# Redesigning a nanobody against a DUF3783 protein

The starting design is a nanobody (VHH) modelled against helices of a DUF3783 domain-containing protein from Erysipelotrichales. All structures and binding changes described here are computational predictions, not observations.

Target sequence: MKETLLLYHVADDVQKDIKNIAEQLHIQIQYLDESQLHETMGHILNIDGFEKSEVQNISGDFQQEFVFFAGMSDKQLDIILQLFRMQGIPKIPYKAMLTEHNVHYKFYQLYLSVADEYQQMSQINN

Starting nanobody: QVQLVETGGGLVQPGGSLRLSCTASGFPFSLDFMTWYRQAPGKQRELVAVIFAATGGTNYTDSVRGRFTISRDNTKNMVYLQMNSLKPEDTAVYYCNVGFSDSWGQGTQVTVSS

Predicted complex (target, then binder):
């Protein structure tokens, strides 16, 4: 699939900087908001076989910036993150890349999983 | 298939200069960003400089900013790294790359030593 970045709640100035880099790297950008929390990642990415989910009211704290990387190898992701750092894009703690497993997750489930993992890693590294 | 050949490395004294060259083949290079990386012994390969195709914009890692200049010649499918005011910390094997290519050349050794 085409290399794609999904941006959720990224600050406007950071979002502009990411967009500029993505254009130079030939990477697509999709923008997400709370209305898609109930959708599967596969549906959000328009992958065949992932139908729109029934509308669902998702409660909880989903205010943090989140970036999702799709259609990329581990090596490509490493290069992209190095370029972000070089260009002065701040670290976005909540991020994940598409896998054969998380394509089936709803965005809110993925968000909560990444948030929990980040919190556990912060406690270990403290 | 992208093939990359780095040249221009050597032994130089601190404060000296070198100009590295990279020839890329097998790809329409003028349409993609170009990078230089370096790898010191026992360290991971690190991004040093980038030049973007569409804007011609450049950027550098902080340790080389103001001393190194990346440039490209699209008519020759070449990218260059002009390295001035070289320091012992710049000692590494230098590699170029194009876009997200998984192909790497053998690199060119730069050694900055008295």
């Amino acid at each position: 699939m085409k290399e794609t970045l999904l941006l959720y709640h990224v600050a406007d100035d950071v979002q502009k900087d990411i967009k500029n880099i993505a254009e130079q790297l030939h990477i697509q950008i999709q923008y997400l908001d709370e209305s898609q929390l109930h959708e599967t990642m596969g549906h959000i990415l328009n992958i065949d076989g992932f139908e729109k989910s029934e509308v669902q009211n998702i409660s909880g704290d989903f205010q943090q910036e989140f970036v999702f990387f799709a259609g990329m190898s581990d090596k490509q992701l490493d290069i992209i993150l190095q370029l972000f750092r070089m260009q002065g894009i701040p670290k976005i703690p909540y991020k994940a890349m598409l896998t054969e497993h998380n394509v089936h997750y709803k965005f809110y489930q993925l968000y909560l999983s990444v948030a929990d993992e980040y919190q556990q890693m912060s406690q270990i590294n403290n | 298939q992208v093939q990359l050949v780095e040249t221009g490395g050597g032994l130089v004294q601190p404060g000296g200069s070198l100009r590295l060259s990279c020839t890329a083949s097998g790809f329409p290079f003028s349409l993609d960003f170009m990078t230089w990386y370096r790898q010191a012994p026992g360290k991971q390969r690190e991004l040093v400089a980038v030049i973007f195709a569409a804007t011609g914009g450049t950027n550098y890692t902080d340790s080389v900013r103001g001393r190194f200049t990346i440039s490209r010649d699209n008519t020759k499918n070449m990218v260059y790294l002009q390295m001035n005011s070289l320091k012992p910390e710049d000692t590494a094997v230098y590699y170029c790359n194009v876009g997200f290519s998984d192909s790497w050349g053998q690199g060119t050794q730069v050694t900055v030593s008295s």

Numbering runs sequentially along each chain, without an antibody scheme. In CDR1, F33 rests on target L25, and the L31 backbone hydrogen-bonds to target H26. Framework L47 lies against target Q82, L83 and M86. In CDR2, V50 meets target L83, F52 meets target Q24 and Q87, and N59 hydrogen-bonds to target M86 and Q87. F100 in CDR3 contacts target L25, Q76, I79 and I80.

All replacements are in the nanobody. Each trial modifies the baseline, the best design so far, and is compared with it.

## Trial 1

With V50H/T55A, predicted affinity falls sharply. The model cannot place this variant reliably. Histidine puts a polar ring where V50 meets target L83, a plausible mismatch, although T55's light touch on target Q24 may also matter.

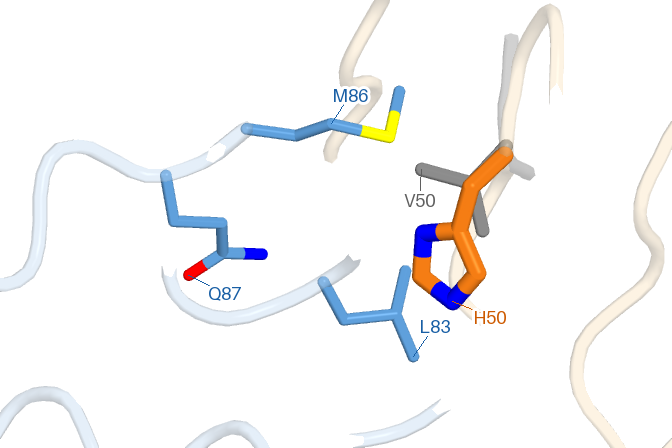
V50H beside target L83, M86 and Q87, with the old side chain gray, the new one orange and target residues blue. These views use one predicted model apiece and draw its polar contacts as dashes; the discussion ignores those that don't recur across predictions.

## Trial 2

F33L/D102H greatly decreases predicted affinity. The binding geometry becomes uncertain. Leucine offers target L25 less surface than F33 does, while histidine removes a negative charge near target K75.

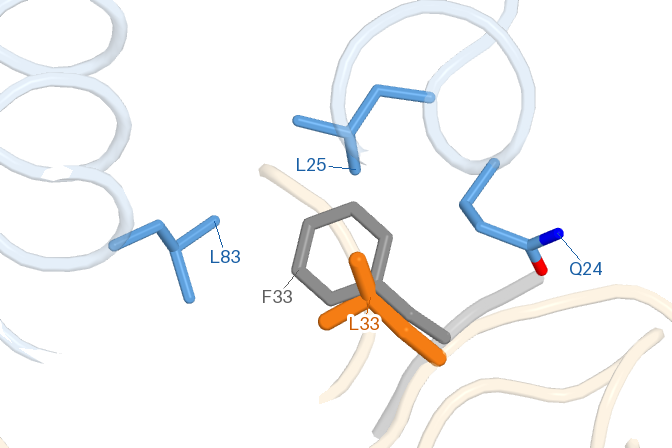
F33L with target Q24, L25 and L83.

## Trial 3

For F33S/F52I, predicted affinity falls steeply. No dependable arrangement emerges. The rings that lie against target L25, Q24 and Q87 are removed together, probably costing buried surface.

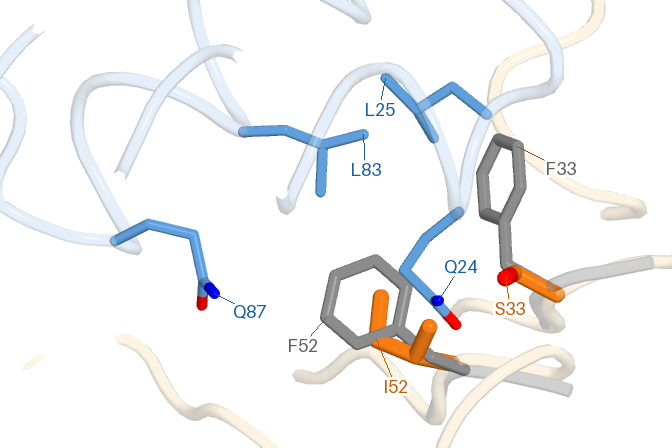
F33S/F52I laid onto the baseline pose, with target Q24, L25, L83 and Q87.

## Trial 4

A54Y/T55S brings a large decrease in predicted affinity. The variant's placement is unresolved. A54 has no lasting contact and T55 only grazes target Q24, so lost contacts explain little; tyrosine may crowd this CDR2 turn.

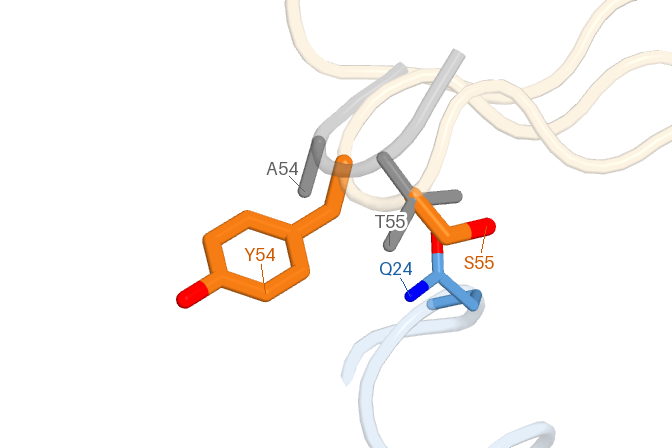
A54Y/T55S near target Q24.

## Trial 5

Predicted affinity falls with F33L/D102E. L33 keeps target L25 and adds packing and a backbone hydrogen bond with target Q24. The longer E102 hydrogen-bonds to target S73 and meets Q76. These new contacts do not explain the decline.

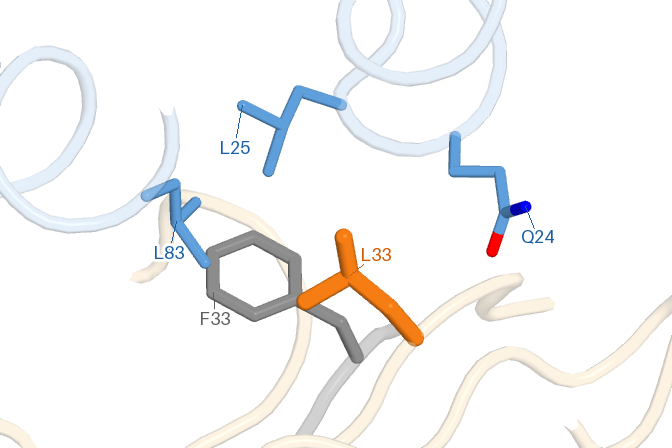
F33L beside target Q24, L25 and L83.

## Trial 6

With S30R/F52Y, predicted affinity rises. Neither serine nor arginine at position 30 holds a steady contact. Y52 keeps target Q24 but trades Q87 for L25, and nanobody N59 stops packing against Q87. A ring against leucine may be the better hydrophobic match, though neither replacement is tested alone. Both enter the baseline.

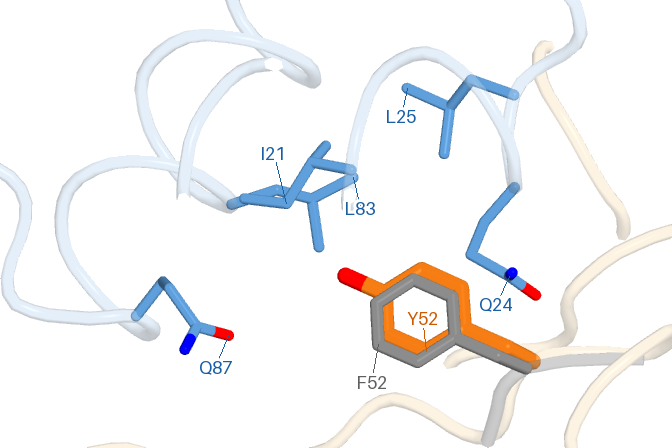
F52Y among target I21, Q24, L25, L83 and Q87.

## Trial 7

F33Y/G99N makes predicted affinity fall sharply. The model settles on no trustworthy complex. Tyrosine adds a hydroxyl to the ring facing nonpolar target L25, while asparagine may restrict the CDR3 backbone at a position without steady contacts.

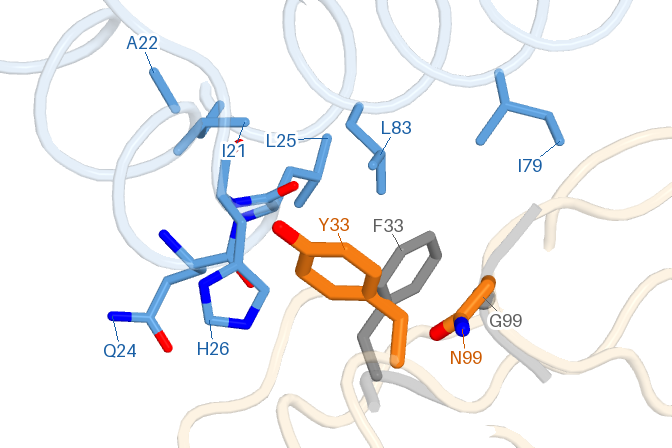
F33Y/G99N laid onto the baseline pose, with target I21, A22, Q24, L25, H26, I79 and L83.

## Trial 8

After Y52Q/F100L, predicted affinity decreases greatly. Q52 hydrogen-bonds to target Q24 but loses L25. L100 retains target L25, I79 and I80, exchanging Q76 for I27. Nanobody D32 and F33 also gain contacts, yet these apparently cannot compensate for the missing rings.

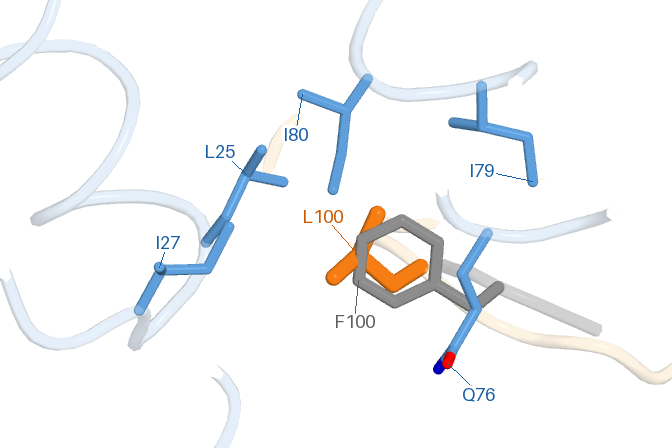
F100L with target L25, I27, Q76, I79 and I80.

## Trial 9

V50Y/F100T produces a steep fall in predicted affinity. Its pose is unreliable. Tyrosine may be too bulky where V50 meets target L83 and M86, and threonine too small and polar to cover F100's patch.

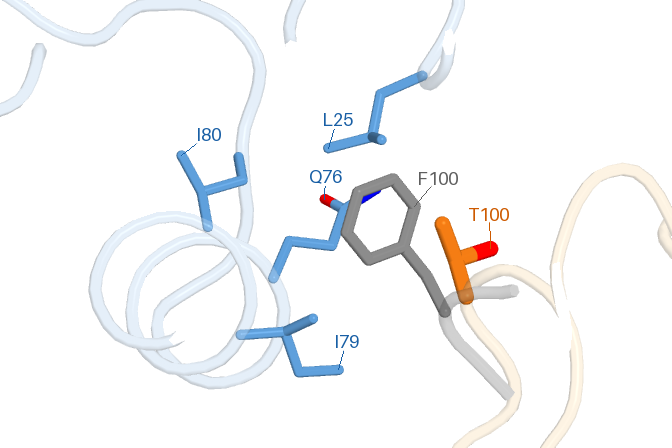
F100T laid onto the baseline pose, with target L25, Q76, I79 and I80.

## Trial 10

Predicted affinity decreases sharply with Y52V/D102L. The new contacts cannot be assigned with confidence. Valine probably cannot span target Q24 and L25 as Y52 does, and leucine offers no charge to target K75.

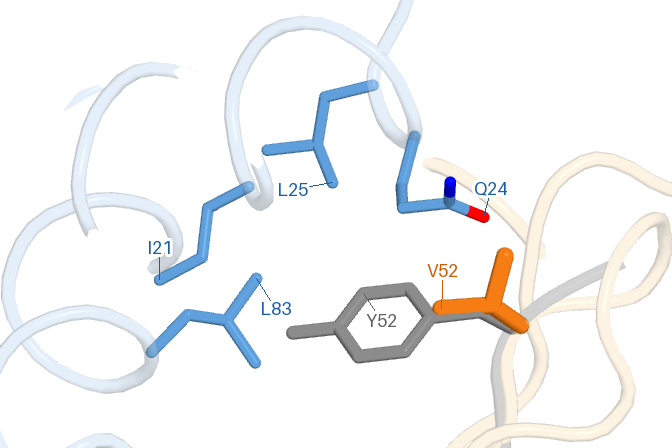
Y52V laid onto the baseline pose, with target I21, Q24, L25 and L83.

## Trial 11

For A53M/G99M, predicted affinity falls a long way. No convincing pose is found. A53 only brushes target Q24 and G99 lacks a stable partner, so long side chains may instead disturb the two loops.

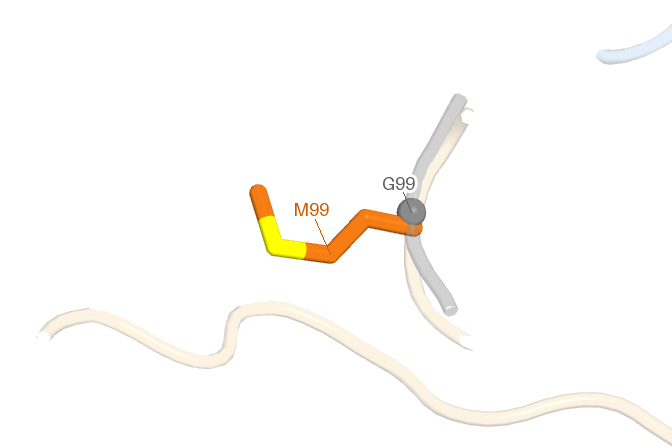
G99M, with no target residue close enough to be drawn.

## Trial 12

Y52L/N59D greatly decreases predicted affinity. How the variant sits is unclear. Besides the loss of the ring over target Q24 and L25, aspartate lacks the donor group that N59 can offer to the backbone of target M86.

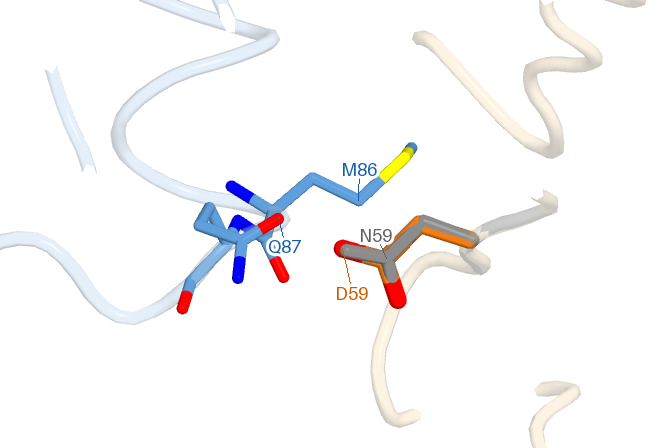
N59D laid onto the baseline pose, with target M86 and Q87.

## Trial 13

Predicted affinity increases with L31I/T55N. L31's faint contact with target H26 disappears, and N55 touches target Q24 more lightly than T55 does. The contacts do not account for the gain, which might reflect loop shape. This pair joins the baseline.

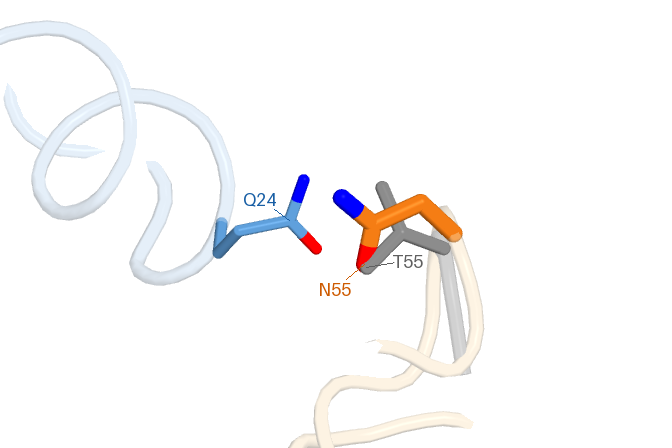
T55N near target Q24.

## Trial 14

With Y52F/F100Y, predicted affinity decreases. F52 keeps target Q24 and L25 and adds I21. Y100 keeps target Q76, I79 and I80 but loses L25. A hydroxyl may suit position 52 better than position 100, but the paired change cannot separate the effects.

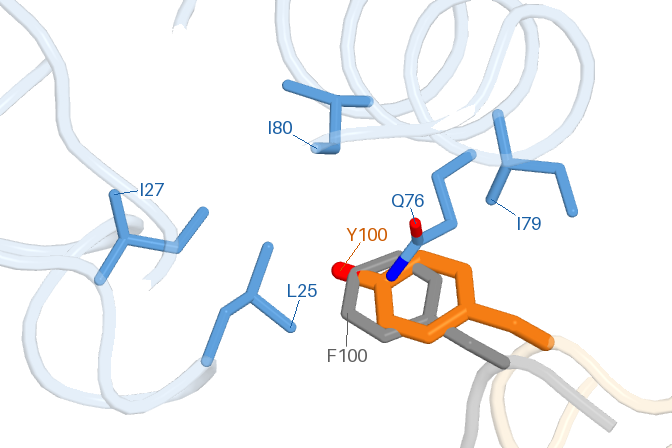
F100Y with target L25, I27, Q76, I79 and I80.

## Trial 15

F33L/N55Q causes predicted affinity to fall. L33 contacts target Q24 and L25, while Q55 loses its hold on Q24. Nanobody Y52 shifts from target L25 to Q87, and the R45 backbone gains a hydrogen bond to target Q82. Poorer coverage of L25 may outweigh these polar additions.

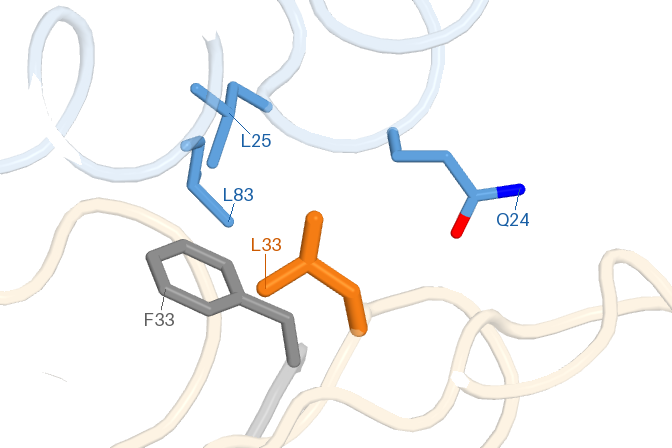
F33L against target Q24, L25 and L83.

## Trial 16

For P28T/A54G, predicted affinity rises. Position 28 stays out of steady contact, and G54 preserves the backbone hydrogen bond that A54 now makes to target Q24. Nanobody R30 gains packing against target H26, and F33 against target L83. More flexible loops may let these side chains settle. Both replacements are carried forward.

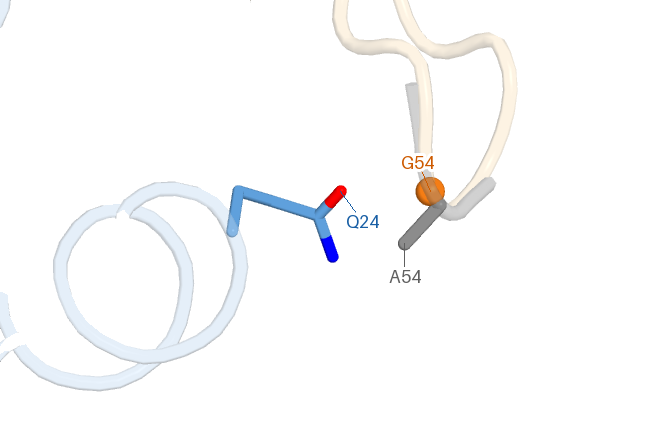
A54G beside target Q24.

## Trial 17

Predicted affinity falls sharply with G99E/D102E. Position 99 still grazes target I79, and position 102 still meets target K75. However, nanobody F33 loses target I79 and L83, and D32 replaces R30 in packing against target H26. A charge beside I79 may unsettle the hydrophobic contacts.

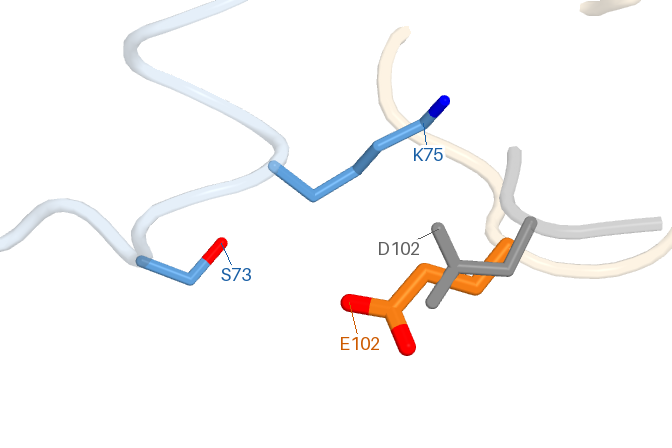
D102E with target S73 and K75.

## Trial 18

R30I/F33R leads to a large decrease in predicted affinity. The modelled arrangement is doubtful. Isoleucine cannot reproduce R30's side-chain hydrogen bonding near target H26, and arginine brings charge to where F33 covers target L25, I79 and L83.

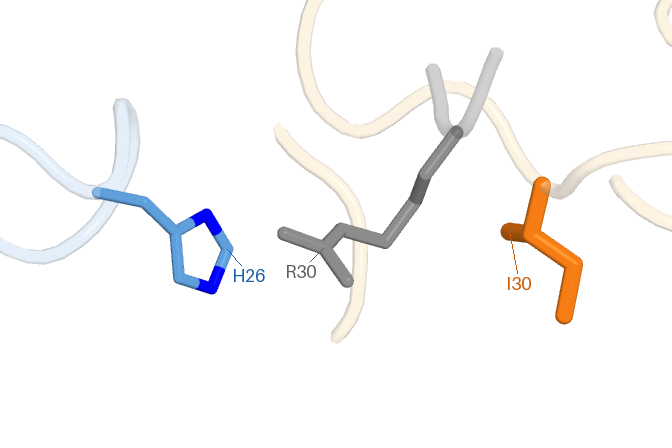
R30I laid onto the baseline pose, with target H26.

## What the predictions favor

The best design comes from trial 16 and carries P28T/S30R/L31I/F52Y/A54G/T55N. Its predicted affinity is far above the starting design's, and its interface is modelled with confidence.

Final nanobody: QVQLVETGGGLVQPGGSLRLSCTASGFTFRIDFMTWYRQAPGKQRELVAVIYAGNGGTNYTDSVRGRFTISRDNTKNMVYLQMNSLKPEDTAVYYCNVGFSDSWGQGTQVTVSS

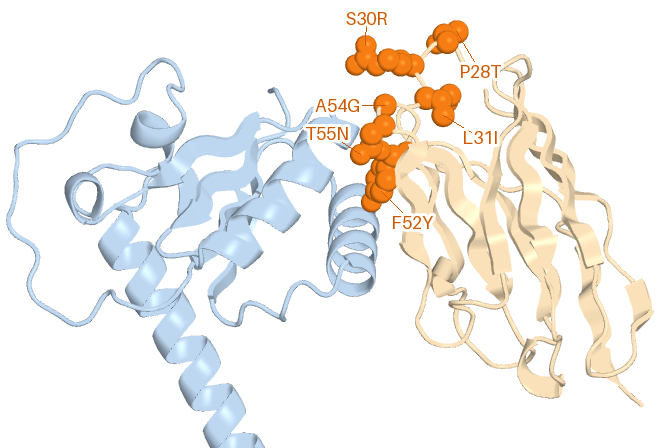
The final complex, with the target pale blue, the nanobody pale orange and side chains that differ from the start as orange spheres.

The predictions favor aromatic cover for the target's hydrophobic helix surfaces. Nanobody F33 covers L25, I79 and L83; F100 covers L25, Q76, I79 and I80; and Y52 spans Q24 and L25. Aliphatic L47 and V50 suit target L83 and M86.

Around this patch, polar groups are favored. Nanobody R30 and D32 hydrogen-bond to target H26, G54 and N55 to the target at Q24, and N59 to target M86 and Q87, while D102 lies against target K75.

Because replacements come in pairs, individual preferences remain inferences. The predictions argue against replacing phenylalanine at nanobody positions 33 and 100, losing the ring at 52, or enlarging the small residues at 50, 53, 54 and 99. Extra hydrogen bonds do not appear to make up for disturbed hydrophobic packing.